# Mutating a nanobody against a HicB-like antitoxin

The starting design was a 120-residue nanobody, modelled with both its CDR loops and its framework resting against a HicB-like antitoxin domain-containing protein from Mesorhizobium. All structures and outcomes here were computed, and none was tested at the bench.

Target sequence: MKNYFALVDKDPDSAFGIRFPDIPGCFSAAGAAEDIVPNAIEALRLWAEDMLVPEPSVRKTIVALPDIRNALANGAQLVSVPLTGGK

Starting nanobody: ELQLVESGGGLVQAGGSLTVSCAASGDTLSNYYVGWSRQAPGKERELVAEIQSGDSIVYADTVKGRFTISRDNAKNTLYLQMNSLKPEDTAMYYCAALHKKRIAFGRRHWGQGTQVTVSG

Predicted starting complex, target first:
Amino acid sequence: MKNYFALVDKDPDSAFGIRFPDIPGCFSAAGAAEDIVPNAIEALRLWAEDMLVPEPSVRKTIVALPDIRNALANGAQLVSVPLTGGK
Amino acid sequence: ELQLVESGGGLVQAGGSLTVSCAASGDTLSNYYVGWSRQAPGKERELVAEIQSGDSIVYADTVKGRFTISRDNAKNTLYLQMNSLKPEDTAMYYCAALHKKRIAFGRRHWGQGTQVTVSG
Repeated sequence: MKNYFALVDKDPDSAFGIRFPDIPGCFSAAGAAEDIVPNAIEALRLWAEDMLVPEPSVRKTIVALPDIRNALANGAQLVSVPLTGGK
Repeated sequence: ELQLVESGGGLVQAGGSLTVSCAASGDTLSNYYVGWSRQAPGKERELVAEIQSGDSIVYADTVKGRFTISRDNAKNTLYLQMNSLKPEDTAMYYCAALHKKRIAFGRRHWGQGTQVTVSG
């Protein structure tokens, strides 16, 4: 079972945004915090049905990326998301 | 409901250029995150380019500097300009759209694809 990091952020007056640094173009959203992980799991599963899924990076690699470092400094968080039901 | 039709594919020599288009109907592309993917024979579909939140653009590393995605909202059309084409760019090219208000559980809308074949 592979796990991918998802970057989670929230602007004022908006839903949580969810994207995968290892998988450009795979993203999701959540209206409530308890939906973040379930929605991220479903988005990743749907991506894998139709699209190539790159190999996951370790946390150290992800946090070294300049845009990720900046997002984390501005209050974003990383969560680990399992790839379920994949191809 | 949204429908996507790609066009502009064809046979081109290596080093050449080609533009593919994606005409949308049934809804307005500005309501969607839009992009291009491609599928070579025997391979899985891979992302080529996408216009994301805040009009930021993502390109696959294999096409950066050679391909340009653009959108004309007045014509409800998405474009992919492909320059310096290589044989490994040979694939069926698909446009895709994901509704901005349904991204949590929404599936992408896909067109039928347009074939790009790069010889030499």

With each chain numbered sequentially, the binder's Y33, L98 and I103 gathered around F27 on a target strand. In CDR3, A104 and F105 lay against N39 on a target helix, R107 paired with target E49, and R108 reached target G25 and W47. The framework leaned on the target loop carrying M51 and L52.

Each variant was built from the best design so far, the reference, and compared with it.

## 1. F105L and R107G

F105L with R107G was expected to weaken the complex greatly. In the reference, F105 touched target N39, while R107 lay along target L46 and formed a salt bridge with E49. Glycine can do neither, which may explain why the variant had no reliable pose.

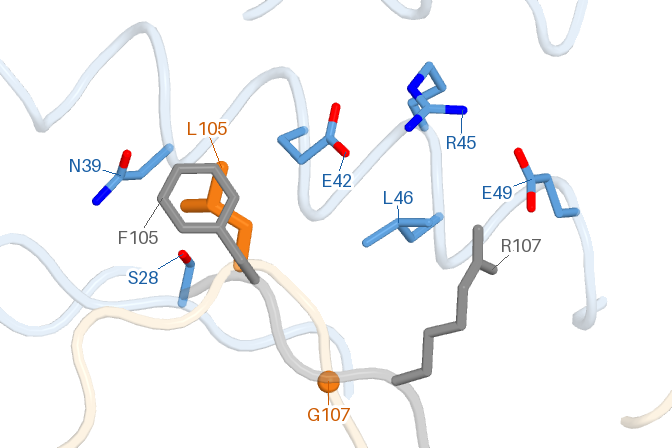
Binder R107G and F105L near target N39, L46 and E49, with old side chains gray, new ones orange and target residues blue. The close-ups each come from a single predicted structure, whose polar contacts are dashed; the description keeps to bonds found in a majority of the models.

## 2. Q52A and R108M

Computed against the reference, Q52A with R108M was strongly negative for binding. Q52 in CDR2 had only grazed target G25 and F27, whereas R108 had hydrogen-bonded to the G25 backbone and rested on target W47. The arginine seemed the costlier loss, though the variant could not be placed confidently.

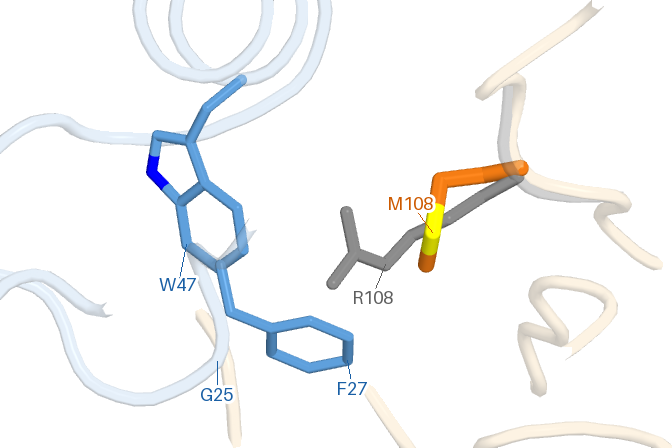
Binder R108M, overlaid on the reference pose, near target G25, F27 and W47.

## 3. F105Y and R107N

So here was the deal with F105Y and R107N: the variant was predicted to bind worse. Its pose was uncertain. Tyrosine kept the ring that had met target N39, but short, neutral asparagine could not replace the salt bridge to target E49.

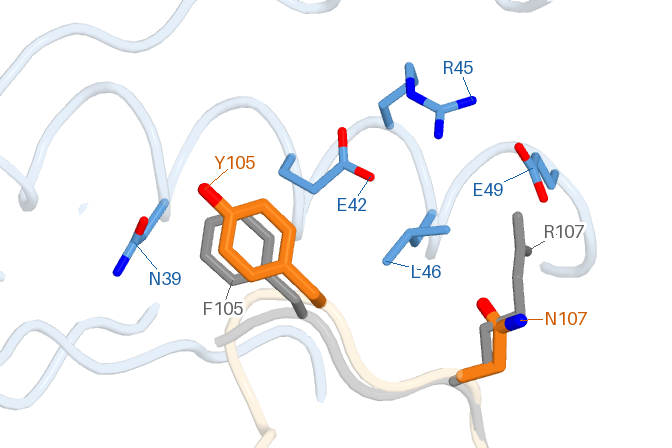
Binder R107N and F105Y near target N39, E42, L46 and E49.

## 4. Q52I and A104Y

Q52I with A104Y was expected to leave the complex about as stable as before. Binder I52 settled against target F27, Y104 reached target A29 as well as N39, and framework L47 picked up target M51. The added contact brought no clear gain, so neither mutation was kept.

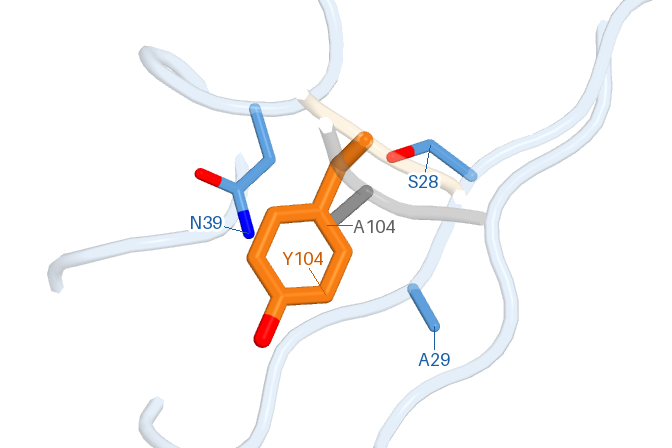
Binder A104Y beside target S28, A29 and N39.

## 5. Y33M and R107V

For Y33M with R107V, the computed outcome was negative for binding. CDR1 lost the ring that had met target F27, and CDR3 lost the charge that had paired with target E49. With no dependable pose, either change could have been responsible.

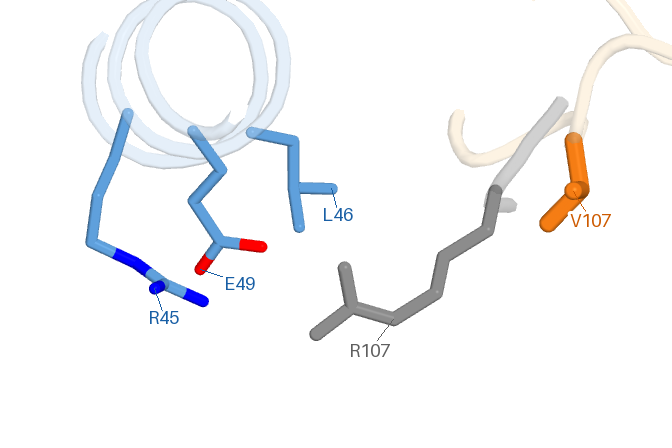
Binder R107V near target R45, L46 and E49.

## 6. Y33T and E50L

The Y33T and E50L variant was predicted to bind worse. Binder Y33 had pressed against target F27, while E50 in CDR2 had only brushed G25 and F27. Threonine may have covered that ring poorly, but the pose was too uncertain to tell.

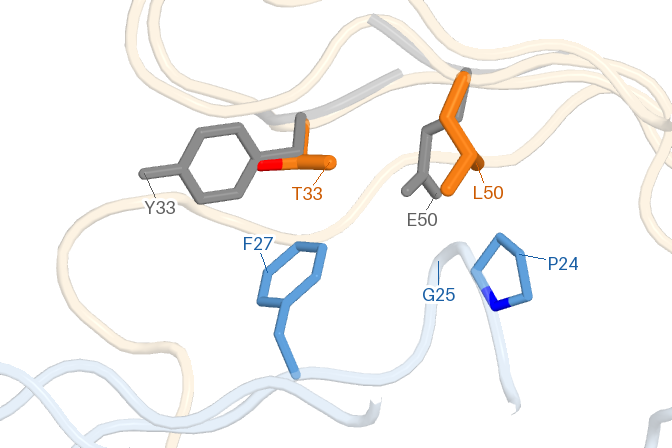
Binder E50L and Y33T, overlaid on the reference pose, near target P24, G25 and F27.

## 7. Y33N and R107K

Y33N with R107K was expected to weaken the complex. No convincing pose emerged, although lysine preserved the charge that had faced target E49. Perhaps arginine's reach and forked tip mattered, or polar asparagine was a poor neighbour for target F27.

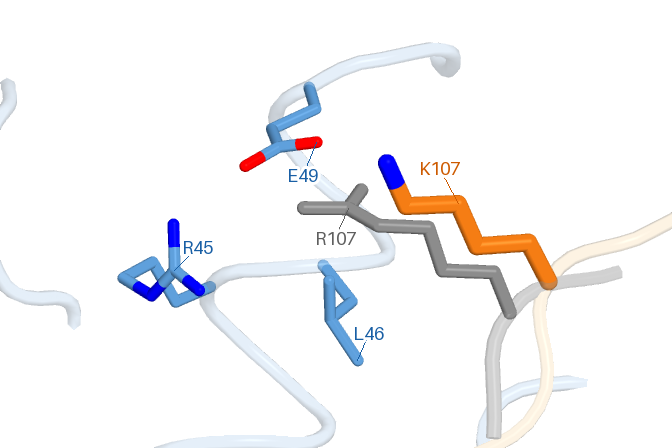
Binder R107K near target R45, L46 and E49.

## 8. Y33F and R108N

Computed against the reference, Y33F with R108N was heavily negative for binding. Phenylalanine still offered a ring to target F27, so suspicion fell on asparagine, probably too short to reach target G25 and W47 as R108 had. The new contacts could not be established.

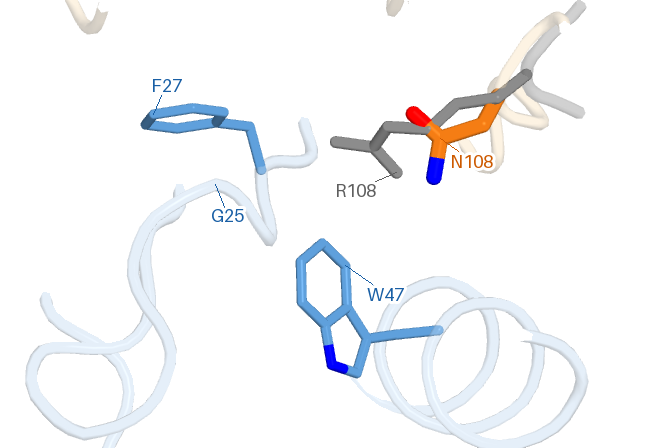
Binder R108N near target G25, F27 and W47.

## 9. F105Y and R108S

Here was the story with F105Y and R108S: predicted binding was far worse, with no trustworthy pose. F105Y, beside target N39, had also appeared in the milder setback of variant 3. That hinted that losing R108's hold on target G25 and W47 was especially costly.

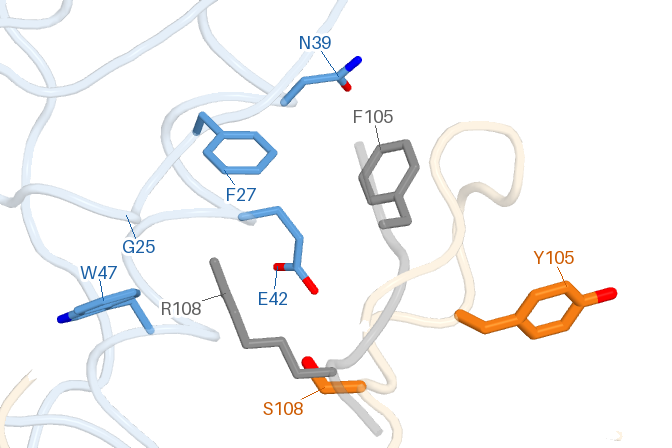
Binder R108S and F105Y, overlaid on the reference pose, near target G25, N39 and W47.

## 10. Y33I and I103L

Y33I with I103L was expected to leave binding essentially unchanged. Binder I33 still touched target F27, and L103 held target F27 and S28 while letting go of A29. Position 33 apparently could manage without an aromatic ring. The starting design remained the reference.

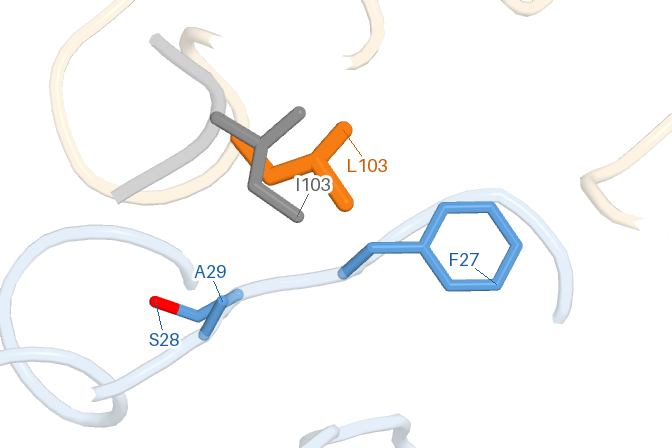
Binder I103L beside target F27, S28 and A29.

## 11. V58L and F105H

For V58L with F105H, the computed outcome was positive for binding. In CDR2, L58 rested on target P24 as valine had. Position 105 changed partners, from target N39 to E42, which histidine both touched and hydrogen-bonded. Its ring can donate a hydrogen bond to a carboxylate, as phenylalanine's cannot. That plausibly helped, though leucine may have contributed too. Both mutations entered the new reference.

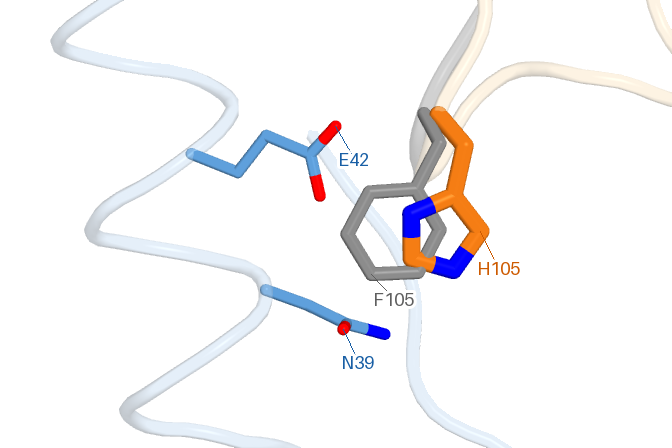
Binder F105H beside target N39 and E42.

## 12. I103P and A104V

The I103P and A104V variant was predicted to bind far worse. In the reference, I103 lay on target F27 and S28, while A104 merely skimmed the nearby surface. Proline may have bent CDR3 away from the strand, but there was no reliable pose to check.

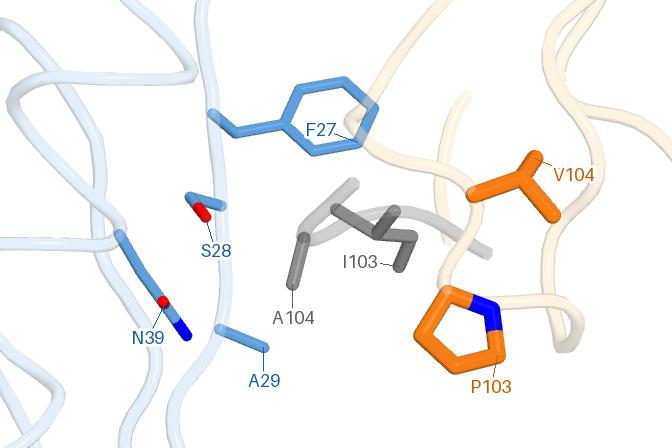
Binder I103P and A104V, overlaid on the reference pose, near target F27, S28, A29 and N39.

## 13. L98K and H99D

L98K with H99D was expected to strengthen the complex. In CDR3, K98 stayed against target F27, presumably through its hydrocarbon stem, and position 99 had no lasting target contact before or after. Framework L47 gained contact with target M51, but so it had in variant 4, and the contacts left the improvement largely unexplained. This variant became the reference.

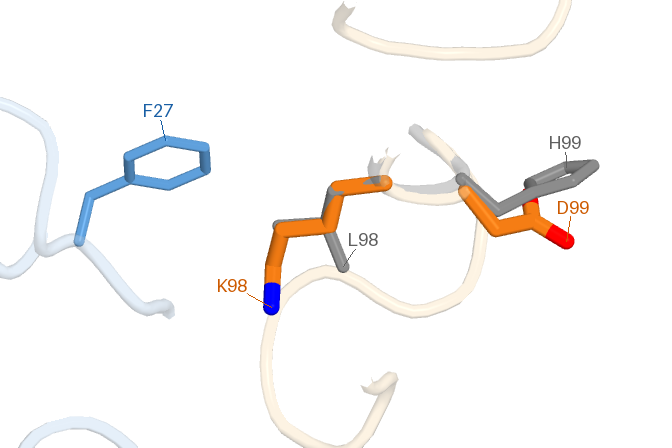
Binder L98K and H99D with target F27.

## 14. K98P and H105R

Computed against that reference, K98P with H105R was strongly negative for binding. It replaced residues touching target F27 and E42, and its placement was uncertain. Arginine could in principle pair with glutamate, so its length, or proline's constraint on the CDR3 backbone, may have been the trouble.

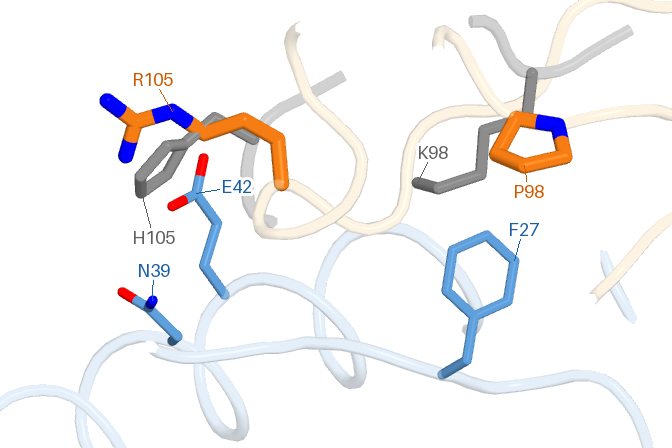
Binder H105R and K98P near target F27, N39 and E42.

## 15. A104G and R108F

So here was the deal with A104G and R108F: modelled binding was much worse, and the pose was unresolved. Phenylalanine might suit target W47, but its side chain cannot hydrogen-bond to the target's G25 backbone. Binder A104 had made only glancing contacts, though glycine may have loosened the loop.

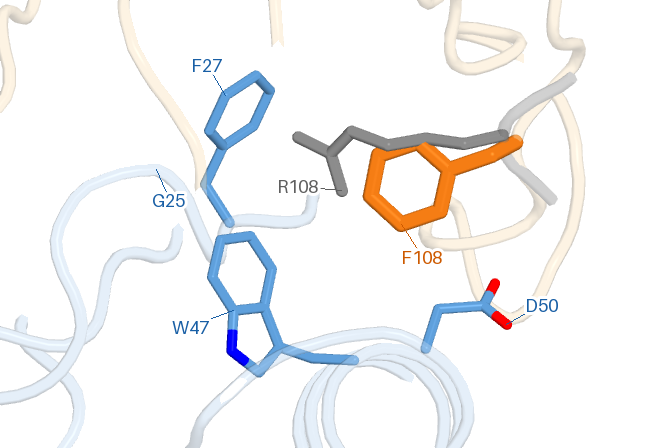
Binder R108F near target G25, F27, W47 and D50.

## 16. I103F and H105D

I103F with H105D was expected to weaken the complex sharply. Binder F103 kept target A29 but lost F27 and S28. D105 lost the hydrogen bond to target E42, plausibly through repulsion between the acids, and only grazed target L46. A new hydrogen bond from binder K98 to the F27 backbone did not compensate.

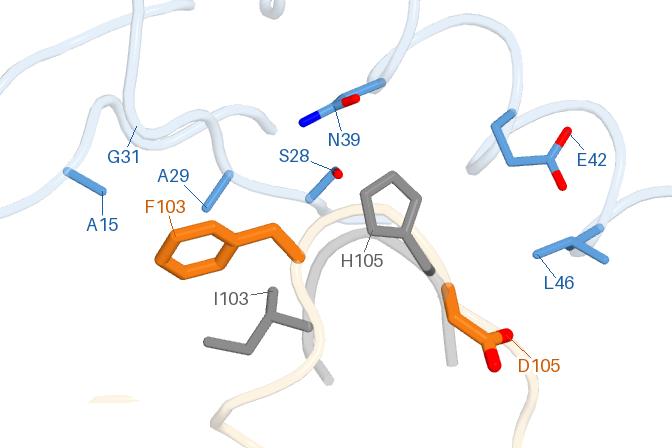
Binder I103F and H105D near target S28, A29, E42 and L46.

## 17. I103K and R107I

For I103K with R107I, the computed outcome was deeply negative for binding. A charge replaced the nonpolar side chain covering target F27, S28 and A29, while target E49 lost its salt-bridge partner. Either could have hurt, and no credible pose emerged.

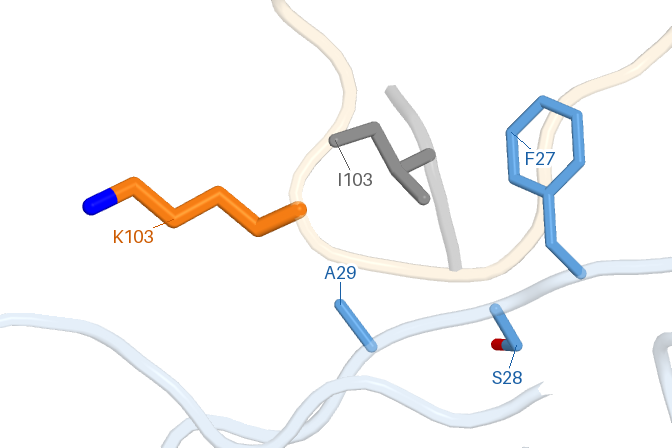
Binder I103K, overlaid on the reference pose, near target F27, S28 and A29.

## What the predictions favored

The best design was variant 13, carrying V58L, L98K, H99D and F105H. It was predicted to bind far better than the start, with moderate confidence in its interface.

Final nanobody: ELQLVESGGGLVQAGGSLTVSCAASGDTLSNYYVGWSRQAPGKERELVAEIQSGDSILYADTVKGRFTISRDNAKNTLYLQMNSLKPEDTAMYYCAAKDKKRIAHGRRHWGQGTQVTVSG

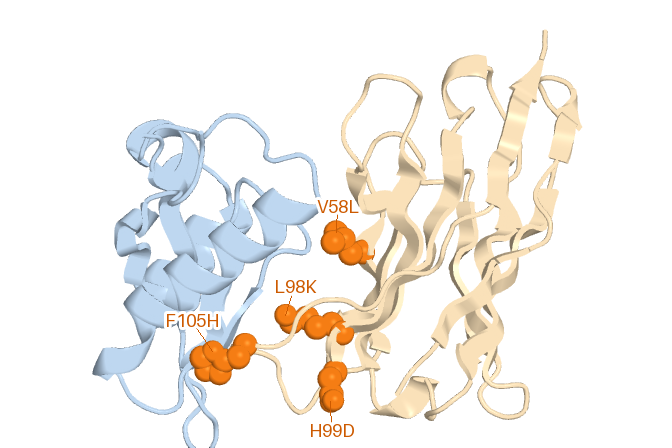
The final complex, with the target pale blue, the binder pale orange and side chains that differ from the start as orange spheres.

Because mutations always came in pairs, lessons about single positions remained inferences. The most consistent was to keep both CDR3 arginines at the interface: R107 for target L46 and E49, and R108 for the target's G25 backbone and W47. Every variant replacing R107 fared worse, even with lysine, and every one replacing R108 fared far worse.

Around target F27, the predictions favored hydrocarbon surface from the binder: tyrosine or isoleucine at 33, isoleucine or leucine at 103, and lysine's stem at 98, accompanied by D99. Opposite target E42 they favored histidine at 105, a compact hydrogen-bond donor, which arrived together with L58 on target P24. Framework E44, R45, L47 and W110, never mutated, covered the target's D50 to L52, with hydrogen bonds from R45's backbone to L52 and from W110 to D50.

The predictions argued against small polar residues at binder position 33, proline at 98 or 103, a bulky ring or a charge at 103, and aspartate or arginine at 105. They favored a binder that kept target F27 covered, held both arginines in place and gave target E42 a well-fitted hydrogen-bond partner.